# Minibinder design against an IraD/Gp25-like protein

The target was an IraD/Gp25-like domain-containing protein from an Ectothiorhodospiraceae bacterium.

Target sequence, possibly one domain of the protein: MSNERLLKRIKQWNMRQVPAADHNVYIESVLADLSMLYNTQHGTALIDDAYGLPDFTNIFNNLTPPDIDMMQRAIMDTTNRFEPRLKSVTVNHEDRKNEFGLLRFTVSAQLMYLDGLSPLNYSVLLNGDGSVAIEVK

Starting minibinder: PPSLEEIVKAYLELGFSPHLAVRIVFAHKDKFSAEERLRAIALILKNAGKPELAKELRELFKKSGSDEVLKEFVRKHFGKNFFN

Backbone model:
């Protein structure tokens, strides 16, 4: 059996087993995997030292526009590299008043589900303690 | 039905990272034995260019054979918060 035919069968099997009937459960699974990705510091996963995000805790001591740009690109790059179910990823910094000790980025992407793409929008919140939270609108 | 190794191989060919491939292994834990999951994880490690880690995992599993050995190995090499 060729790899192409086996891959097609496994895609169909996975779509039927992974929550094909419940779009929200599928989204929750993708967001959980993104949370694992964003909460892994570069160099701490031996299997791939590029997995995750750079250590950003020190930037909160003296936050600069280049630090924000670096983190924006880091989020976009790691998402594109390690989350293949998202396409057309764009990342923007969102400055909200009274959110001290926190960097907020909005992520807009197209989520691959079954045979189609649908928009997925969420926020990535970098906390000064090194933790990362994901908020869905 | 495909074997767990065939499932994992297909996901790796689709561009899934080793992290996502291992999460798929554990998402199907009720369908596959610990030994089947060991072989799938070893395949993931070899595909990632880490055959030495695949050997280490197999030797650890020979001593215990438990699912906890697999989980502890994954925490060590894929991230301490992998199962959180």
């Amino acid at each position: 059996m060729s790899n192409e035919r086996l891959l097609k069968r496994i895609k169909q099997w996975n779509m039927r087993q992974v929550p094909a009937a419940d779009h929200n459960v599928y989204i929750e699974s993708v967001l959980a995997d993104l949370s694992m990705l964003y909460n892994t510091q570069h160099g701490t996963a031996l299997i791939d030292d590029a997995y995750g995000l750079p250590d950003f805790t020190n930037i909160f001591n003296n936050l600069t526009p280049p630090d924000i740009d670096m983190m924006q690109r880091a989020i976009m790059d790691t998402t594109n590299r390690f989350e293949p179910r998202l396409k057309s990823v764009t990342v923007n910094h969102e400055d909200r008043k009274n959110e001290f000790g926190l960097l907020r980025f909005t992520v807009s992407a197209q989520l691959m589900y079954l045979d189609g793409l649908s928009p997925l929008n969420y926020s990535v919140l970098l906390n000064g303690d090194g933790s990362v939270a994901i908020e869905v609108k | 039905p495909p074997s767990l190794e065939e499932i994992v191989k297909a996901y790796l060919e689709l561009g899934f990272s080793p992290h996502l491939a291992v999460r798929i292994v554990f998402a199907h834990k009720d369908k596959f034995s610990a030994e089947e999951r060991l072989r799938a994880i070893a395949l993931i490690l070899k595909n990632a260019g880490k055959p030495e880690l695949a050997k280490e995992l197999r030797e650890l599993f020979k001593k215990s054979g438990s699912d906890e050995v697999l989980k502890e190995f994954v925490r060590k090499h894929f991230g301490k918060n992998f199962f959180n």

All structures and outcomes here are computed predictions, with no binding measurements behind them.

## The binder's helix 2 and C-terminal region

The first variant carried G79L, at a binder loop glycine that had no stable contact with the target. It ranked far lower than the starting design, which remained the incumbent. The complex could not be modelled with confidence. Glycine allows backbone turns that leucine resists, and this sequence may have had no way to accommodate the larger residue.

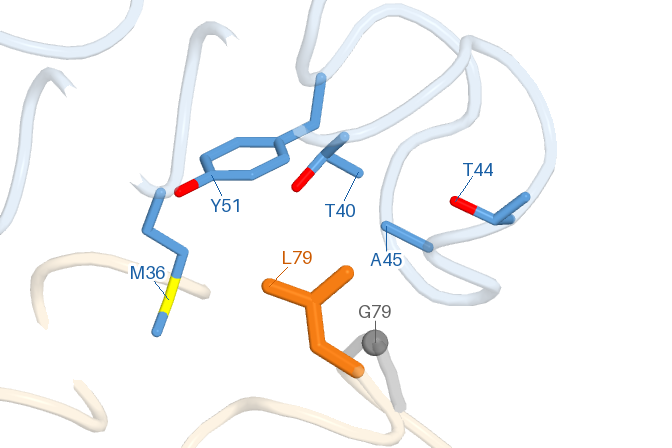
G79L near target Met36, Thr40 and Tyr51, with the old side chain in gray, the new one in orange and target residues in blue. The close-ups each come from a single predicted structure, whose polar contacts are dashed; only those that persist from model to model count as bonds in the text.

L20I altered a helix 2 leucine that lay against target Asp33 and Pro84. The ranking fell far below the incumbent's, and no reliable binding mode emerged. Isoleucine branches right beside the backbone, which may have suited the helix or the available space poorly.

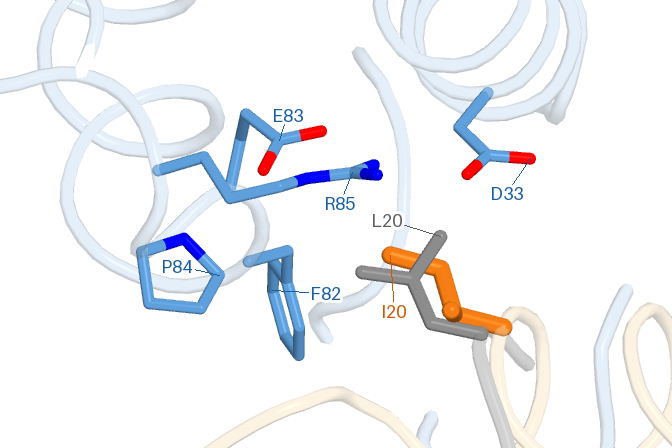
L20I beside target Asp33, Glu83 and Pro84.

K62S replaced a helix 4 lysine that made no lasting target contact. This variant ranked about level and was not kept. Ser62 was also out of contact, which probably explains the indifference, although a hydrogen bond appeared elsewhere between binder His28 and target Asn14.

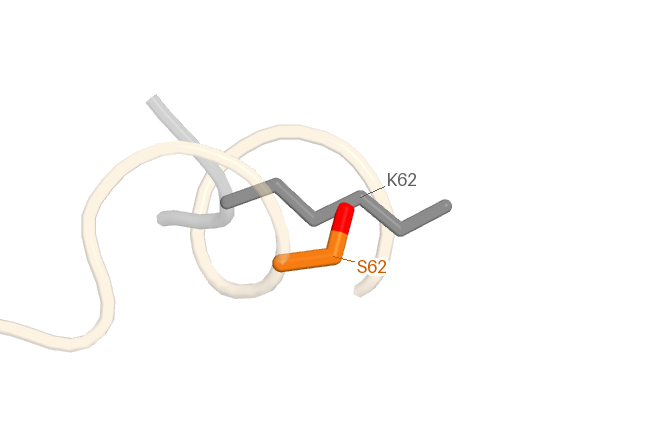
K62S, with no target residue close enough to be drawn.

F78V shrank the helix 5 phenylalanine that rested on target Ile47. The variant ranked much lower, with no trustworthy placement on the target. Valine probably could not reach far enough to cover Ile47, and it is also a weaker helix former.

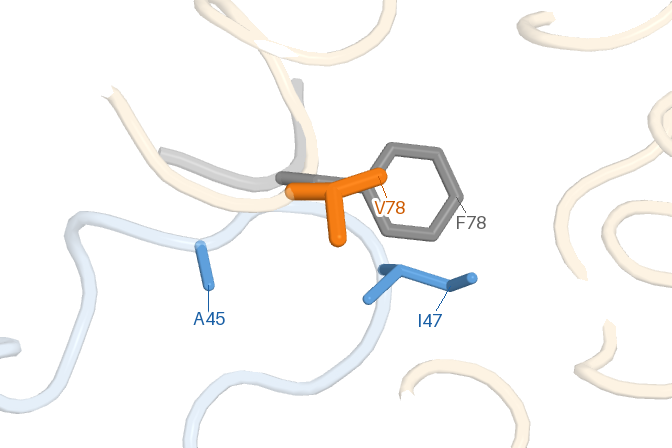
F78V near target Ala45 and Ile47.

L20Q put an amide in place of the binder leucine touching target Asp33 and Pro84. It ranked higher and became the incumbent. Gln20 stayed against Asp33 and formed hydrogen bonds to both that residue and target Glu83. The likely advantage was that a neutral hydrogen-bond donor could satisfy carboxylates that leucine could only sit beside.

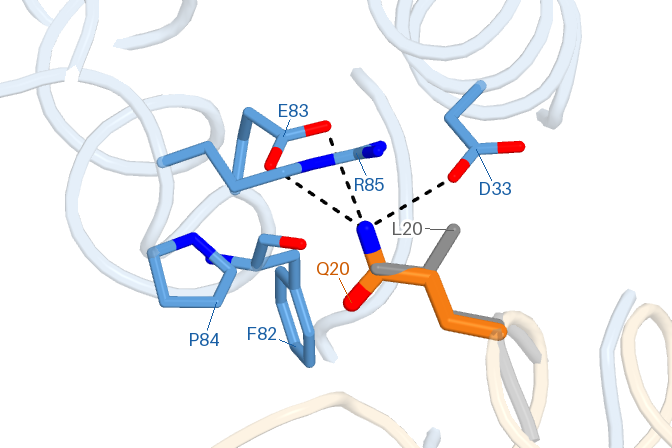
L20Q among target Asp33, Glu83 and Pro84.

## Around target Met36 and Ile47

The next variant combined G15F, H77M and F78Y. Binder Gly15 had grazed target Pro84, His77 had hydrogen-bonded backbone to backbone with target Leu46 and Ile47, and Phe78 had leaned on Ile47. The combination ranked far lower. Met77 and Tyr78 preserved those contacts, but Phe15 met target Ala20 and Tyr26, and the binder shifted. It gained contacts along helix 1 while losing others, including the bond from its Gln20 to target Glu83. Bulk at position 15 may have displaced it, though no mutation was tested separately.

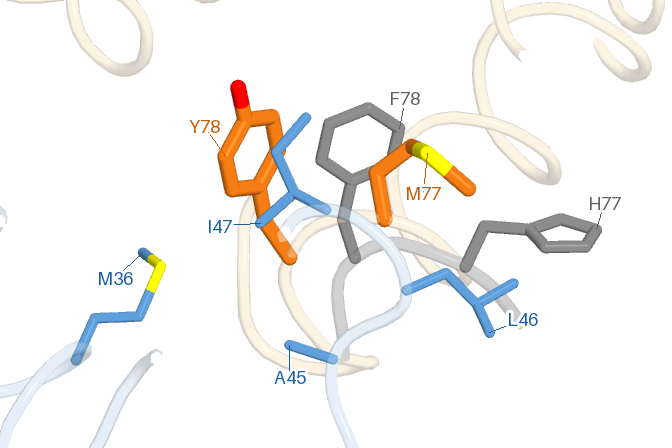
H77M and F78Y near target Met36, Leu46 and Ile47.

H19L removed the helix 2 ring that touched target Met36 and Tyr51. The result ranked well below the incumbent, and its docking was uncertain. A flat ring may fit beside these residues in a way that a branched aliphatic side chain cannot.

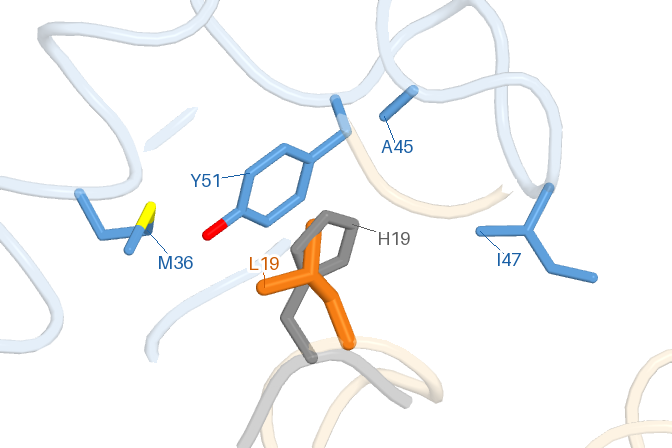
H19L near target Met36, Ile47 and Tyr51.

E6D and K50L came together, changing a binder glutamate that brushed target Ile10 and a loop lysine that lay along target Ile47. The pair ranked far lower and gave no dependable complex. The earlier contacts do not explain so large a drop, and either mutation could have been responsible.

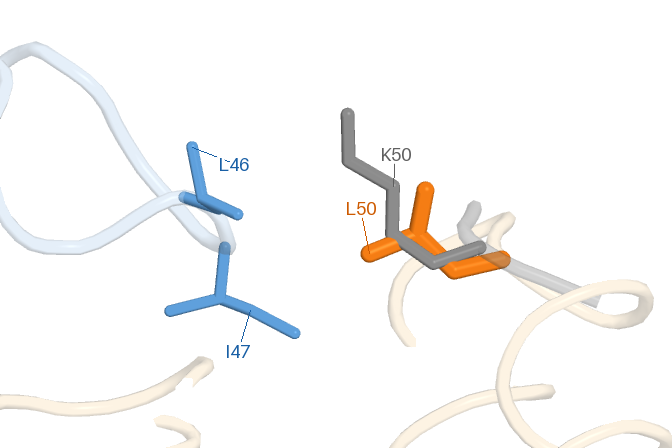
K50L beside target Leu46 and Ile47.

Y11T, H19W and F78W changed three binder rings. Tyr11 had hydrogen-bonded to target Asn14, His19 had touched target Met36 and Tyr51, and Phe78 had covered target Ile47. This variant also ranked much lower, and the prediction did not settle on a binding mode. The tryptophans may have crowded the interface, or threonine may have been too short to reach Asn14.

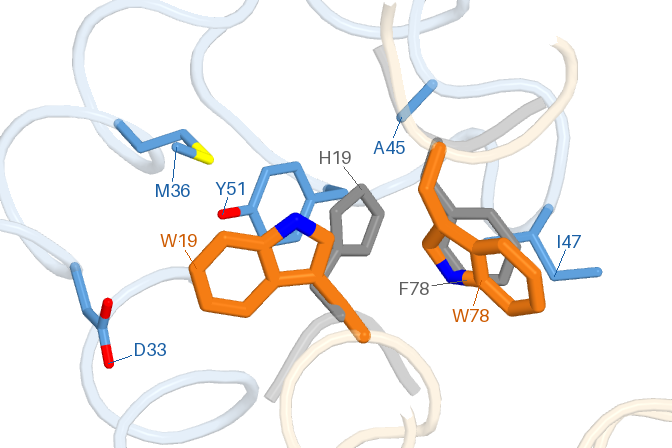
H19W and F78W near target Met36, Ile47 and Tyr51.

## Target Asp33 and its surroundings

F16E and R23K altered the binder phenylalanine lying on target Pro84 and Arg85 and the arginine that touched target Met36 and formed a salt bridge with Asp33. The ranking dropped steeply, with no credible arrangement of the two chains. Glutamate gave up a nonpolar face, while lysine kept the charge but lacked arginine's reach and forked hydrogen bonding. Either loss could have mattered.

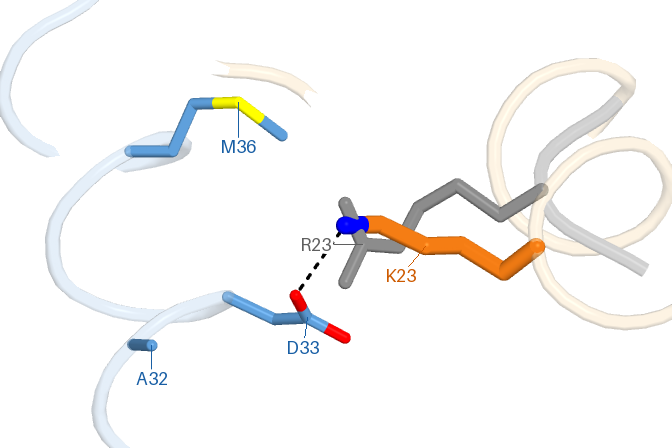
R23K near target Ala32, Asp33 and Met36.

Another variant joined R23Y, K31Y and F82A. Besides Arg23's contacts with target Asp33 and Met36, these affected binder Lys31's hydrogen bond to target Gln17 and binder Phe82's contact with Met36. It ranked far below the incumbent and could not be docked reliably. Tyrosine cannot form the salt bridge, but the other two mutations may have contributed as well.

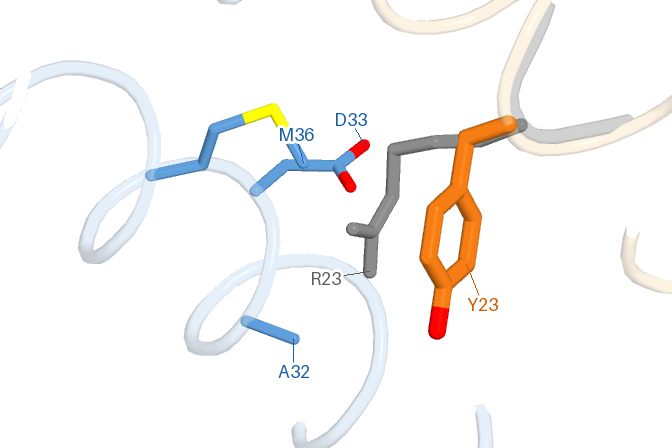
R23Y near target Ala32, Asp33 and Met36, with the variant laid onto the earlier design's pose.

R23Y was then combined with P2L and Y11Q. Binder Pro2 had touched target Ile10 and Trp13, Tyr11 had bonded to target Asn14, and Arg23 had paired with target Asp33. Again the ranking was far lower and the complex uncertain. Every variant that replaced Arg23 fared badly, which suggested that the arginine mattered, although it was never changed alone.

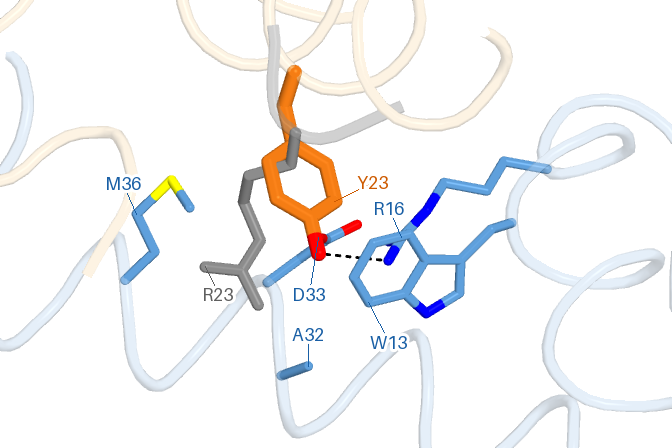
R23Y with target Trp13, Arg16, Asp33 and Met36.

## Around target Tyr51 and Pro84

H19F was paired with G79L. Binder His19 had contacted target Met36 and Tyr51, while Gly79 had no persistent partner. The pair ranked higher and joined Gln20 in the incumbent. Phe19 lay against target Ala45, Ile47, Asp48 and Tyr51, and Leu79 against target Met36, Thr40 and Tyr51, while binder Phe82 left Met36.

The two side chains appeared to share a largely nonpolar patch, with Leu79 taking over Met36. G79L alone had ranked far lower, so its value evidently depended on context, whether Phe19, the newer Gln20 or both. H19F was never tested alone.

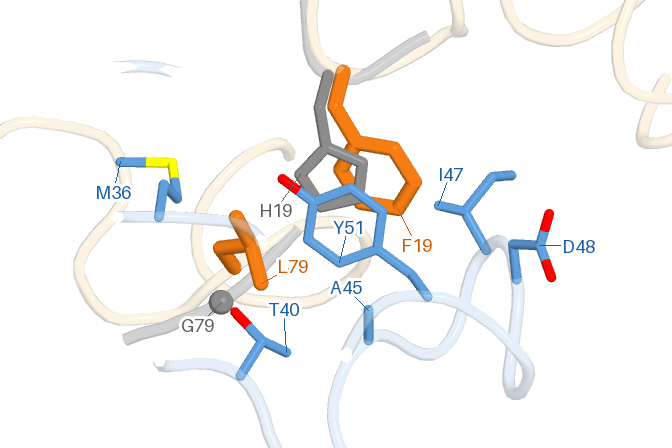
H19F and G79L against target Met36, Thr40, Ile47 and Tyr51.

F16L, Q20D and L45M followed. Binder Phe16 had covered target Pro84 and Arg85, Gln20 had bonded to target Asp33 and Glu83, and Leu45 had just reached target Ile47. The variant ranked much lower. Leu16 and Asp20 touched only Pro84, and Met45 settled against Ile47. New contacts with target Phe82 and Ile47 did not compensate. Placing a negative charge near two acidic residues was a plausible cause, though the loss of the Phe16 ring could also have counted.

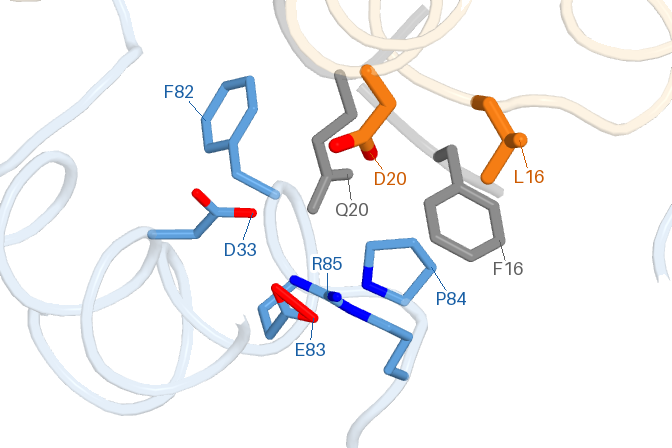
Q20D and F16L near target Asp33, Glu83, Pro84 and Arg85.

## The binder's helix 1 and flanking loops

A10M and H77K changed a binder alanine facing target Leu6 and Ile10 and the histidine whose backbone bonded to target Leu46 and Ile47. This variant ranked lower. Met10 kept the alanine's partners and added target Arg9, Lys77 retained the backbone bonding, and helix 1 made further contacts. These contacts do not account for the decline.

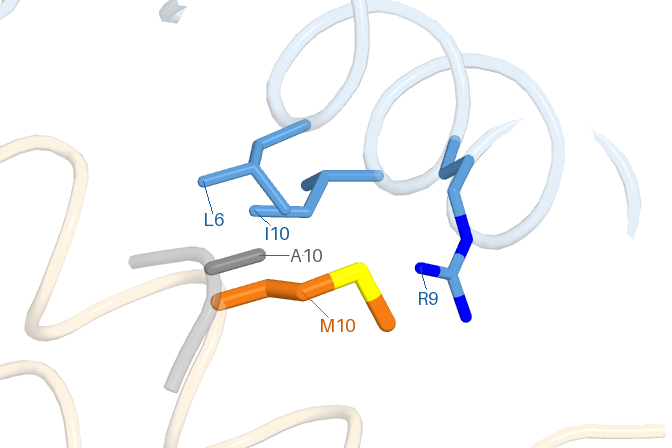
A10M near target Leu6, Arg9 and Ile10.

P1G, H77Y and K80P were introduced together. Binder Pro1 had skimmed target Arg9, His77 had made the backbone bonds to target Leu46 and Ile47, and Lys80 had no regular contact. The variant ranked higher, and all three mutations passed into the incumbent.

Tyr77 kept the backbone bonding and laid its ring on Leu46, Pro80 met target Thr44, and Gly1 was out of contact. Binder Pro18 gained target Ile47 as Ala48 lost it, and binder Pro2 left target Trp13. Better coverage of the target loop and a stiffer binder loop may have helped, but the credit could not be divided.

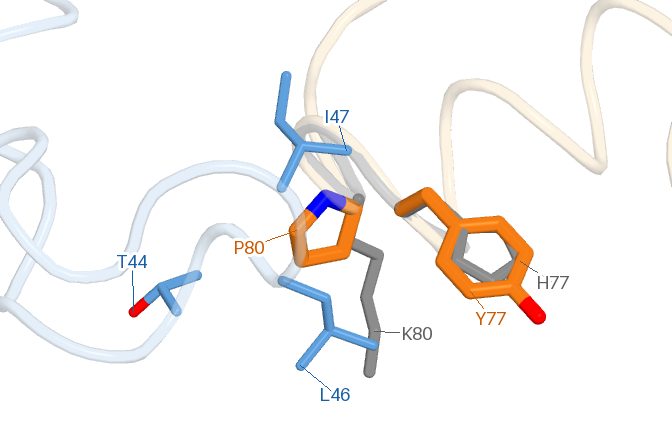
H77Y and K80P beside target Thr44, Leu46 and Ile47.

I7V and K9L altered helix 1, where Ile7 had lightly touched target Ile10 and Lys9 had no consistent partner. The ranking was essentially unchanged, and the incumbent stayed. Binder Val7 and Pro2 contacted target Trp13, while Leu9 remained out of contact. This edge of the interface seemed tolerant of modest changes.

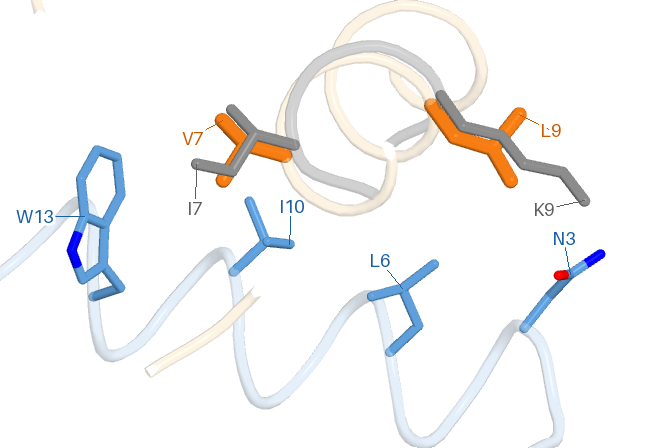
I7V and K9L near target Leu6, Ile10 and Trp13.

F16Q replaced the binder ring resting on target Pro84 and Arg85. It ranked lower than the incumbent. Gln16 made only glancing contact with either residue. Binder Ser17 and Phe19 picked up target Phe82, and Gln20 traded its bond with target Asp33 for one with that phenylalanine's backbone. The ring probably both covered the proline and helped position the start of helix 2.

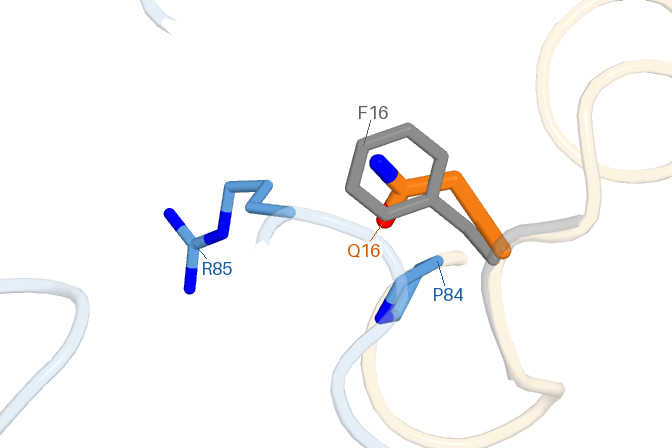
F16Q beside target Pro84 and Arg85.

## The resulting complex

The best design carried P1G, H19F, L20Q, H77Y, G79L and K80P. It ranked far higher than the starting design, and its interface was predicted with confidence.

Final sequence: GPSLEEIVKAYLELGFSPFQAVRIVFAHKDKFSAEERLRAIALILKNAGKPELAKELRELFKKSGSDEVLKEFVRKYFLPNFFN

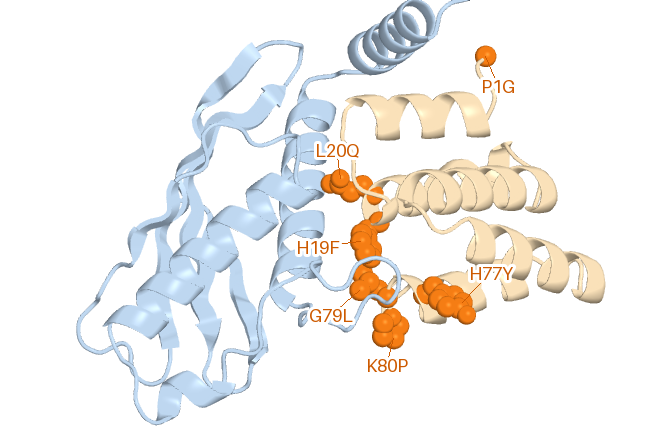
The whole final complex, with the target in pale blue, the binder in pale orange and side chains that differ from the start as orange spheres.

## What the target wants from a binder

The predictions favored nonpolar coverage of target Met36, Tyr51 and the loop from Thr44 to Ile47. Binder Phe19 and Leu79 supplied it as a pair, alongside Phe78 on Ile47. Position 77 bonded to that loop through its backbone with every side chain tried, and Tyr77 with Pro80 extended the coverage.

At acidic target Asp33 and Glu83, the predictions favored hydrogen-bond donors: glutamine at binder position 20 and, on less direct evidence, arginine at 23. Target Pro84 and Arg85 were best served by phenylalanine at 16. On binder helix 1, the best design retained a small Ala10 against target Leu7 and Ile10, and Tyr11 bonded to target Asn14.

The single mutations to avoid were isoleucine at 20, leucine at 19, valine at 78, glutamine at 16, and leucine at 79 without its supporting changes. Aspartate at 20, bulk at 15 and tryptophans at 19 and 78 were suspect, but appeared only in combinations. Added contacts did not by themselves ensure better predicted binding.